# Editing a nanobody against a YlxP-like protein

The target is a bacterial YlxP-like protein. Its site combines a strand surface, including D9, Y11, N53 and Y85, with a loop running from V43 to Q50.

Target sequence: MVIGSIVLDLYIPHATSLKEKRMIVRSLKEKLKSKFNVSVSEVGNQDLWQSANIAVVFVSPEKRQTEKIMQSIINFVETNFPDIYINIYKELI

The binder is a 118-residue nanobody, numbered sequentially rather than by an antibody scheme.

Starting sequence: QVQLQESGGGLVQAGGSLRLSCAASGTISSILISGWYRQAPGKEREFVATIIWDGKTFYADSVKGRFTISRDNAKNTVYLQMNSLKPEDTAVYYCAVFLKGSKGYDYWGQGTQVTVSS

The two are predicted to dock like this:
Amino acid sequence: MVIGSIVLDLYIPHATSLKEKRMIVRSLKEKLKSKFNVSVSEVGNQDLWQSANIAVVFVSPEKRQTEKIMQSIINFVETNFPDIYINIYKELI
Amino acid sequence: QVQLQESGGGLVQAGGSLRLSCAASGTISSILISGWYRQAPGKEREFVATIIWDGKTFYADSVKGRFTISRDNAKNTVYLQMNSLKPEDTAVYYCAVFLKGSKGYDYWGQGTQVTVSS
């Protein structure tokens, strides 16, 4: 059994307010939870309205499947949110 | 803990130039996003410029073509070169950084005053 962990550092150049950032981050979280069997949480401070940090965690039977799911999540985010700049950290536990 | 120290503010005539510096110190992980924000008296803080992890830069429309953000990673320092200054650029300028990883914390400097006289 493997735990997949992805941390997404987001830069959202078109967010003009904290309210606008929150709407964008909520949409990202909801789409991830709708498409994948994952836990998703925003972490850290929220004073910079163009920046966000999102953690995505899931459990999988084995390493190879975990890597496939992680790549699918990354592809999904990049495809569905093309206007967001994303720095990605991933880990298998 | 990250501490940010801005410098380079002051009084300048319209059309002049200033260069702001923001030195980061303390227990530093990799800085992922660095930016400059400003606040004039009686106004909300507004975005000025950012530089992100791959060197890409972003500017408010009001400063495009006049201001340039840059960084020196060896010195953990971010710069804002301000050219063709106008009285409406008068504000306290704040440096802010966002660190990578699960901590995702924002860190802010104390601000440096820029005053542009006509």
């Amino acid at each position: 059994m493997v735990i997949g962990s992805i941390v997404l550092d987001l830069y959202i150049p078109h967010a003009t307010s904290l309210k606008e950032k929150r709407m964008i981050v909520r949409s990202l979280k909801e789409k991830l939870k709708s498409k994948f069997n994952v836990s998703v949480s925003e972490v850290g401070n929220q004073d910079l309205w163009q920046s966000a940090n999102i953690a995505v965690v899931f459990v999988s039977p084995e390493k190879r499947q975990t890597e496939k799911i992680m790549q699918s999540i990354i592809n999904f985010v990049e495809t569905n949110f093309p206007d967001i700049y994303i720095n990605i950290y991933k880990e298998l536990i | 803990q990250v501490q940010l120290q801005e410098s380079g503010g002051g009084l300048v005539q319209a059309g002049g130039s200033l260069r702001l510096s923001c030195a980061a110190s303390g227990t530093i992980s990799s800085i992922l996003i660095s930016g400059w924000y400003r606040q004039a008296p009686g106004k909300e803080r507004e975005f000025v410029a950012t530089i992100i992890w791959d060197g890409k830069t972003f500017y408010a429309d009001s400063v495009k073509g006049r201001f340039t953000i840059s960084r020196d990673n060896a010195k953990n320092t971010v710069y804002l070169q301000m050219n063709s200054l106008k009285p409406e650029d008068t504000a306290v300028y704040y440096c802010a950084v966002f660190l990578k990883g699960s901590k995702g914390y924002d860190y802010w400097g104390q601000g440096t005053q820029v005053t542009v006289s006509s």

Every structure and binding outcome here is computed, and none is measured. Each round edits the best design so far, called the template, and is compared with it.

## Round 1: F98->V

The binder's F98, in CDR3, rests against target S51 and N53. What happens with a smaller side chain?

The edit is predicted to be beneficial and enters the template. V98 only grazes target Q46, L48 and S51, so the gain may reflect relief of crowding.

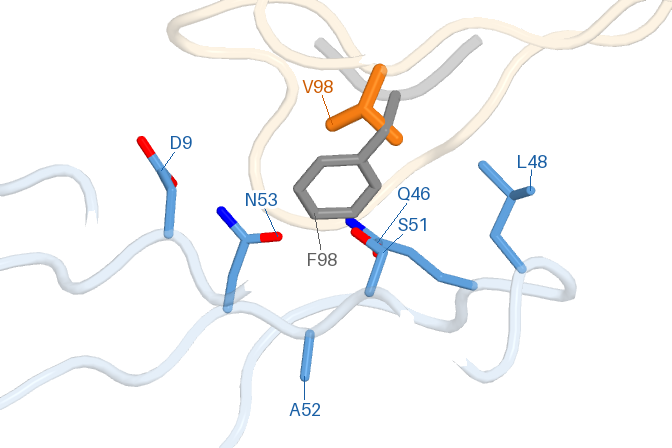
F98->V near target Q46, L48, S51 and N53, with the old side chain gray, the new one orange and target residues blue. Dashes in these pictures mark polar contacts in a single prediction; the description keeps to bonds found in a majority of the models.

## Round 2: D106->L

D106 in CDR3 touches target Q46 and L48 and hydrogen-bonds to the backbone of D47 and L48, despite D47's matching charge. How does leucine compare?

Predicted binding is sharply reduced, and no reliable complex emerges. Leucine removes the charge repulsion but cannot make those side-chain hydrogen bonds, which probably matter more.

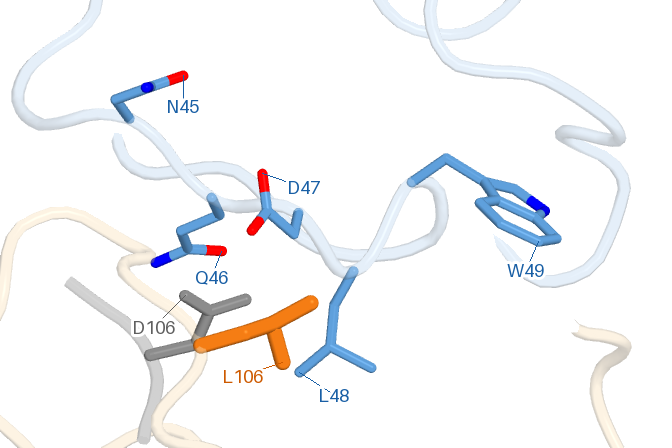
D106->L overlaid on the template's pose, beside target Q46, D47 and L48.

## Round 3: I52->Y

I52 in CDR2 lies against target Y11 and Y85. What does another tyrosine do here?

The variant is predicted to bind much more weakly, with its placement uncertain. The ring may be too large for the space.

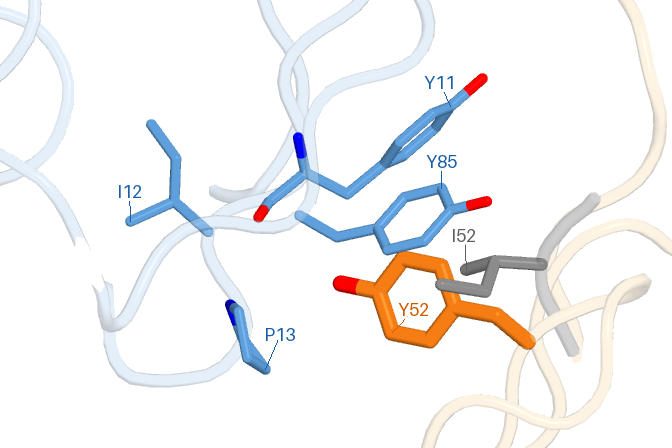
I52->Y beside target Y11 and Y85.

## Round 4: V98->F/K103->Y

V98 lightly touches the target, while K103 in CDR3 shares a backbone hydrogen bond with target G44. How do two aromatics fare?

The pair is predicted to be deleterious. F98 contacts target D9, Q46 and N53, but Y103 merely brushes G44, and binder G104 loses its backbone bond to N45. Bulk may displace CDR3, though either edit could be responsible.

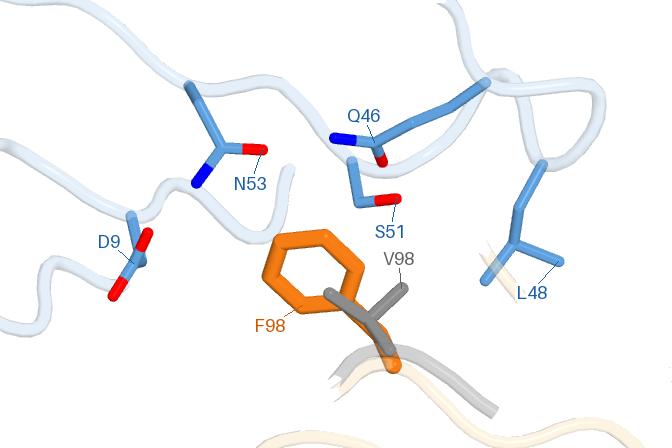
V98->F near target D9, Q46 and N53.

## Round 5: I33->Q/K103->Q

I33 in CDR1 leans on target Y11, and K103 has its backbone bond to G44. What if both become glutamine?

Predicted binding falls steeply, leaving no trustworthy pose. Losing a nonpolar partner for Y11 is a plausible cause, but the edits are not separated.

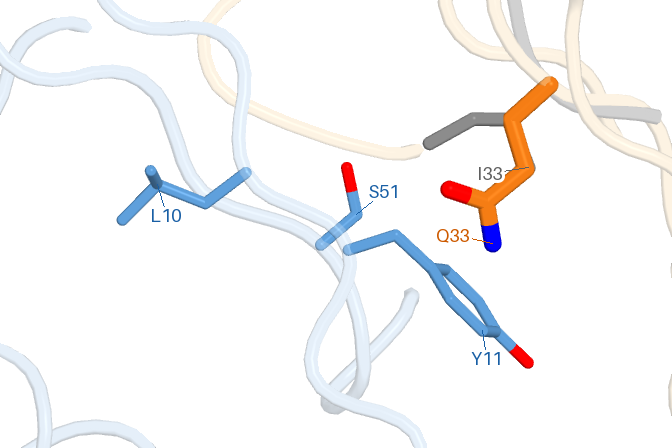
I33->Q overlaid on the template's pose, near target Y11.

## Round 6: G104->Q

G104 in CDR3 hydrogen-bonds through its backbone to target N45 and Q46. What comes of adding a side chain?

This edit is predicted to be strongly deleterious, and the binder finds no dependable position. Glycine probably allows a close approach or backbone shape that glutamine cannot match.

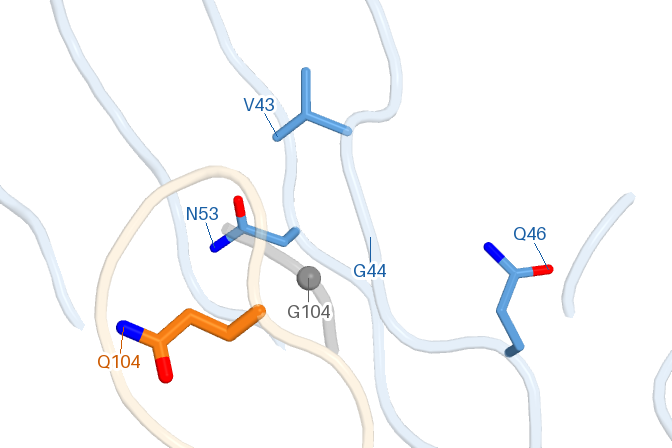
G104->Q near target G44, Q46 and N53.

## Round 7: D106->M

D106 still holds the backbone of target D47 and L48. How does flexible methionine do in its place?

The design is predicted to bind far more weakly and has no convincing pose. As with leucine, the likely problem is a nonpolar side chain facing backbone groups that need hydrogen-bond partners.

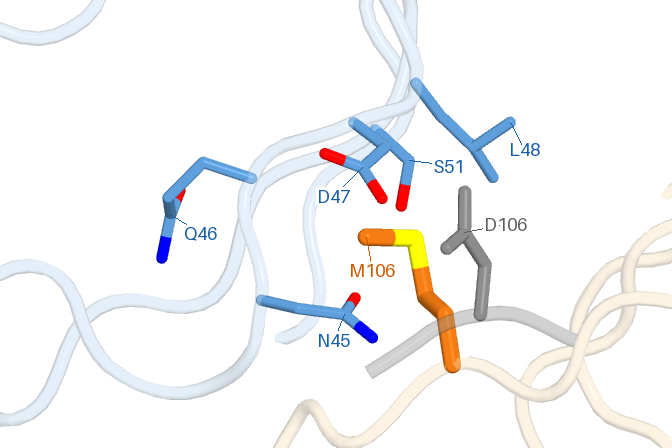
D106->M beside target Q46, D47 and L48.

## Round 8: K100->N/G101->R

In CDR3, K100 lies against target Y89, while G101 makes no lasting contact. What if the positive charge moves one position along?

Predicted binding is improved, and both edits are carried forward. R101 takes over the Y89 contact, and N100 skims target D9 and N87. Arginine may suit the aromatic ring better, but neither edit is tested alone.

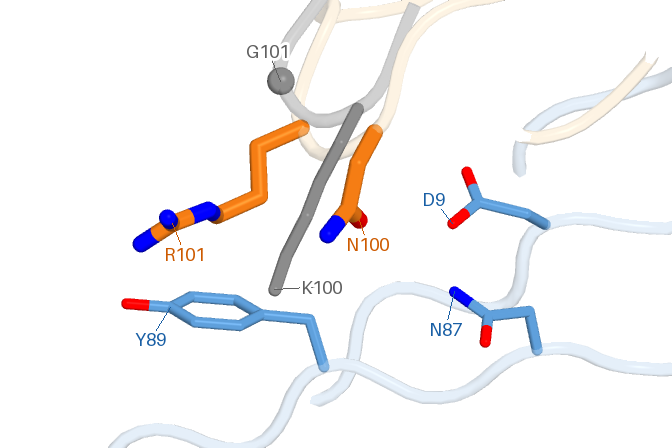
K100->N/G101->R near target D9, N87 and Y89.

## Round 9: F58->Y

F58 in CDR2 nestles against target Y11, P13 and Y85. What difference does a hydroxyl make?

The variant is predicted to bind much more weakly, with no credible docking arrangement. A polar tip may fit this spot poorly, though no contacts are available to confirm that.

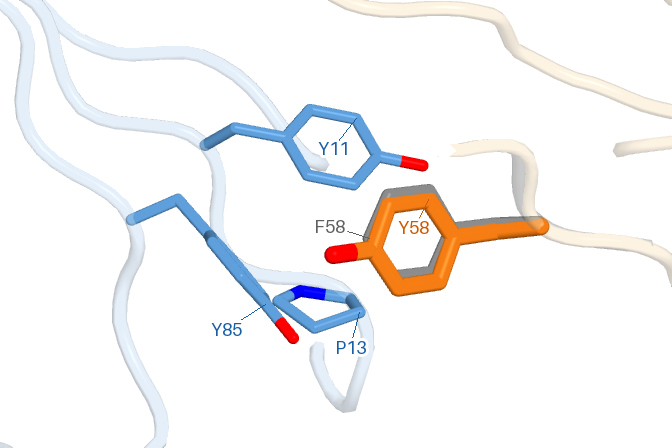
F58->Y overlaid on the template's pose, near target Y11, P13 and Y85.

## Round 10: D106->E

D106 touches target Q46 and bonds to the backbone of D47 and L48. What about the same charge with a longer reach?

The edit is predicted to be deleterious. E106 keeps those bonds and adds others to target N45 and Q46. However, binder Y37 loses contact with W49, W108 loses D47, and G104 loses its bond to Q46. The extra length seems to disturb the surrounding fit.

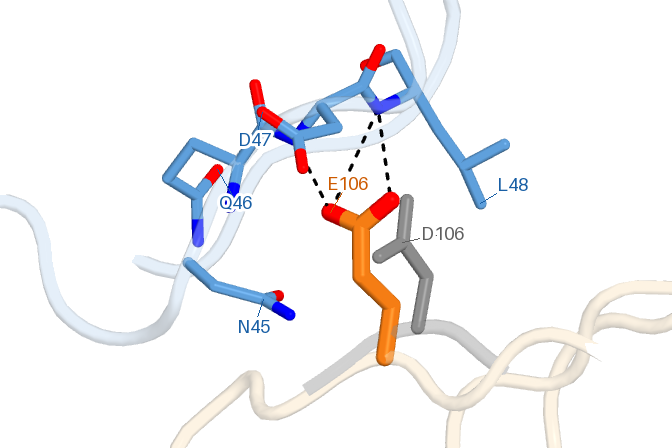
D106->E beside target N45, Q46, D47 and L48.

## Round 11: S102->P

S102 in CDR3 has no persistent contact with the target. What does proline do there?

The design is predicted to bind much more tightly and becomes the template. P102 makes no lasting contact either, but its neighbors shift. K103 now meets target V7 and forms a salt bridge with D9, while G104 trades its bond to Q46 for one to N53. R101 lets go of Y89, and W108 of D47. Proline restricts the backbone, so it probably steadies CDR3 in a more suitable shape.

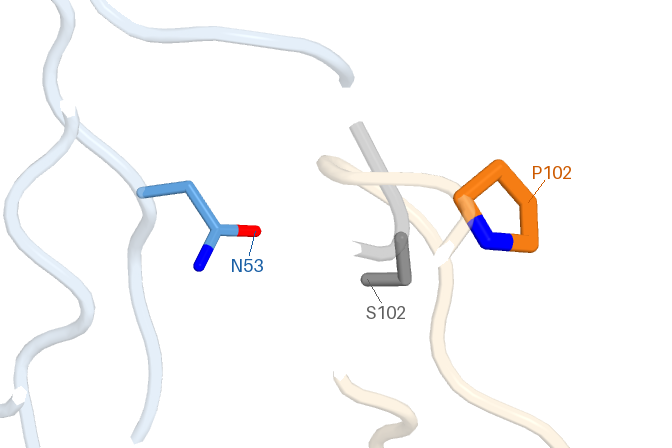
S102->P with target N53.

## Round 12: I52->L/D106->T

I52 contacts target Y11 and Y85, and D106 grips the backbone of D47 and L48. How do leucine and threonine compare?

Together they reduce predicted binding. L52 keeps both tyrosine contacts, while T106 bonds to Q46 and touches L48 but loses the backbone grip. Binder K103 gains contact with V43, and W108 bonds to D47. The lost grip is the likelier cause, although L52 may contribute.

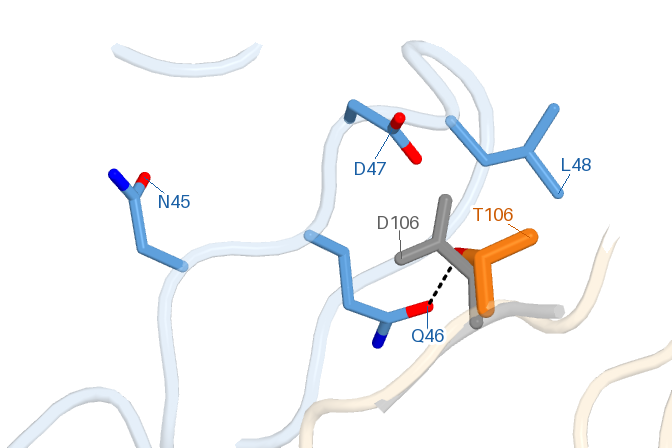
D106->T beside target Q46, D47 and L48.

## Round 13: F58->Y

F58 still sits against target Y11, P13 and Y85. How does tyrosine fare now that the template carries P102?

Predicted binding is again reduced, though less severely. Y58 keeps the same partners and adds a hydrogen bond to Y85. That bond may not repay the cost of burying a hydroxyl, but the contacts alone do not explain the drop.

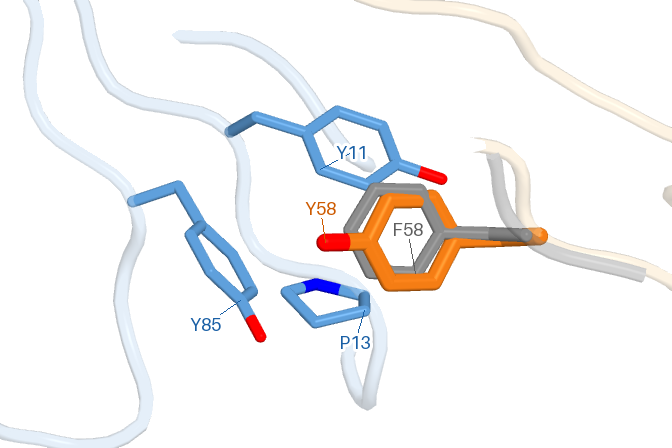
F58->Y among target Y11, P13 and Y85.

## Round 14: F58->G

What happens if the F58 side chain is removed from target Y11, P13 and Y85?

The edit is predicted to be highly deleterious. G58 hardly reaches Y11, and binder T50 loses its hydrogen bond to that residue. In the framework, Y37 swaps its bond to Q50 for one to the W49 backbone, and F47 gains contact with W49. The ring apparently both fills space and positions its neighbors.

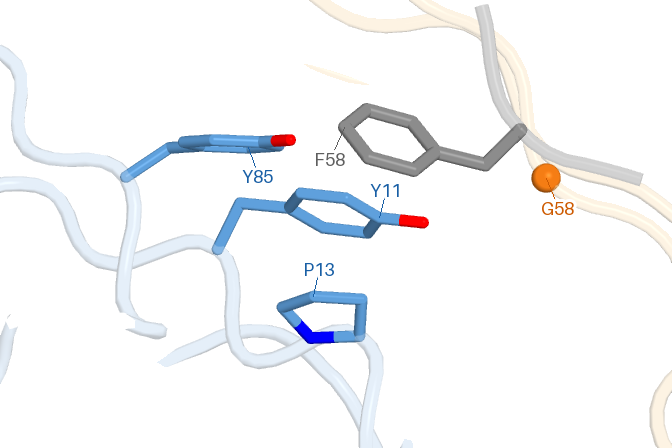
F58->G near target Y11, P13 and Y85.

## Round 15: F58->S

What does a small polar residue offer in place of F58's contact with target Y11, P13 and Y85?

This variant is predicted to bind far more weakly. S58 hydrogen-bonds to Y11, which seems a poor exchange for a broad nonpolar contact.

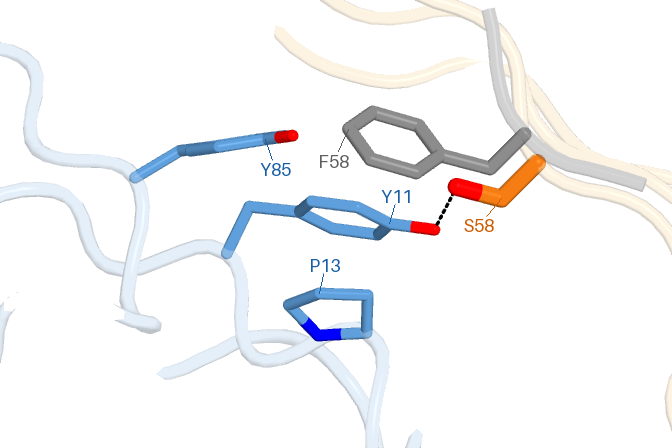
F58->S near target Y11, P13 and Y85.

## Round 16: Y105->F

Y105 in CDR3 only brushes target Q46 and N53. Does its hydroxyl matter?

The edit is predicted to be neutral, so the template keeps tyrosine. F105 makes the same light contacts, suggesting that the hydroxyl contributes little.

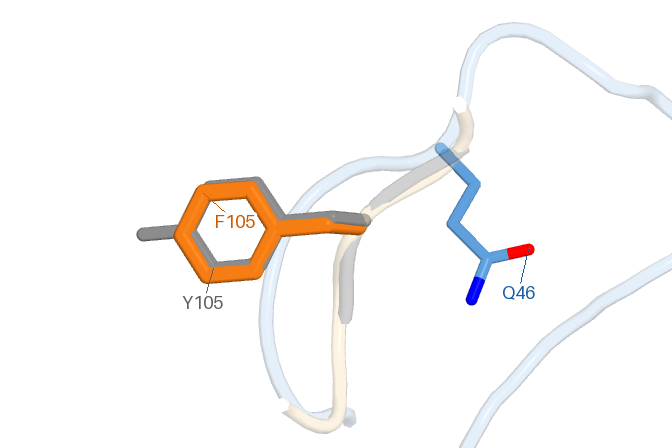
Y105->F near target Q46.

## What this target wants

The best design comes from round 11 and carries F98->V/K100->N/G101->R/S102->P. It is predicted to bind much more tightly than the starting nanobody, with a confidently modelled interface.

Final sequence: QVQLQESGGGLVQAGGSLRLSCAASGTISSILISGWYRQAPGKEREFVATIIWDGKTFYADSVKGRFTISRDNAKNTVYLQMNSLKPEDTAVYYCAVVLNRPKGYDYWGQGTQVTVSS

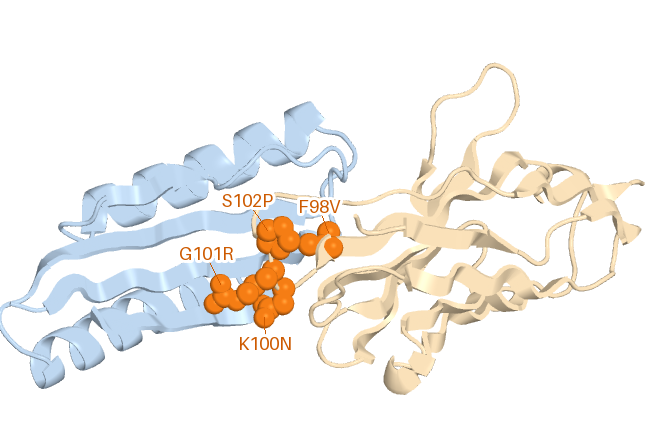
The final complex, with the target pale blue, the binder pale orange and the changed side chains as orange spheres.

Around target Y11, P13 and Y85, the predictions favor closely fitting nonpolar side chains: binder I33, I52 and especially F58, alongside the unedited W53. They disfavor tyrosine at 52, and either shrinking F58 or giving it a hydroxyl.

At the target's loop, they favor glycine at binder position 104 and aspartate at 106, whose short side chain bonds to the backbone of D47 and L48. Nonpolar or longer replacements at 106 are best avoided. Framework Y37, F47 and W108 also contact this loop, but their roles are untested.

Elsewhere in CDR3, the predictions favor valine over phenylalanine at 98, and proline at 102, which appears to bring K103 to target D9. N100 and R101 are supported only as a pair on an earlier template. Overall, a well-shaped loop and a snug fit seem to count for more than extra hydrogen bonds.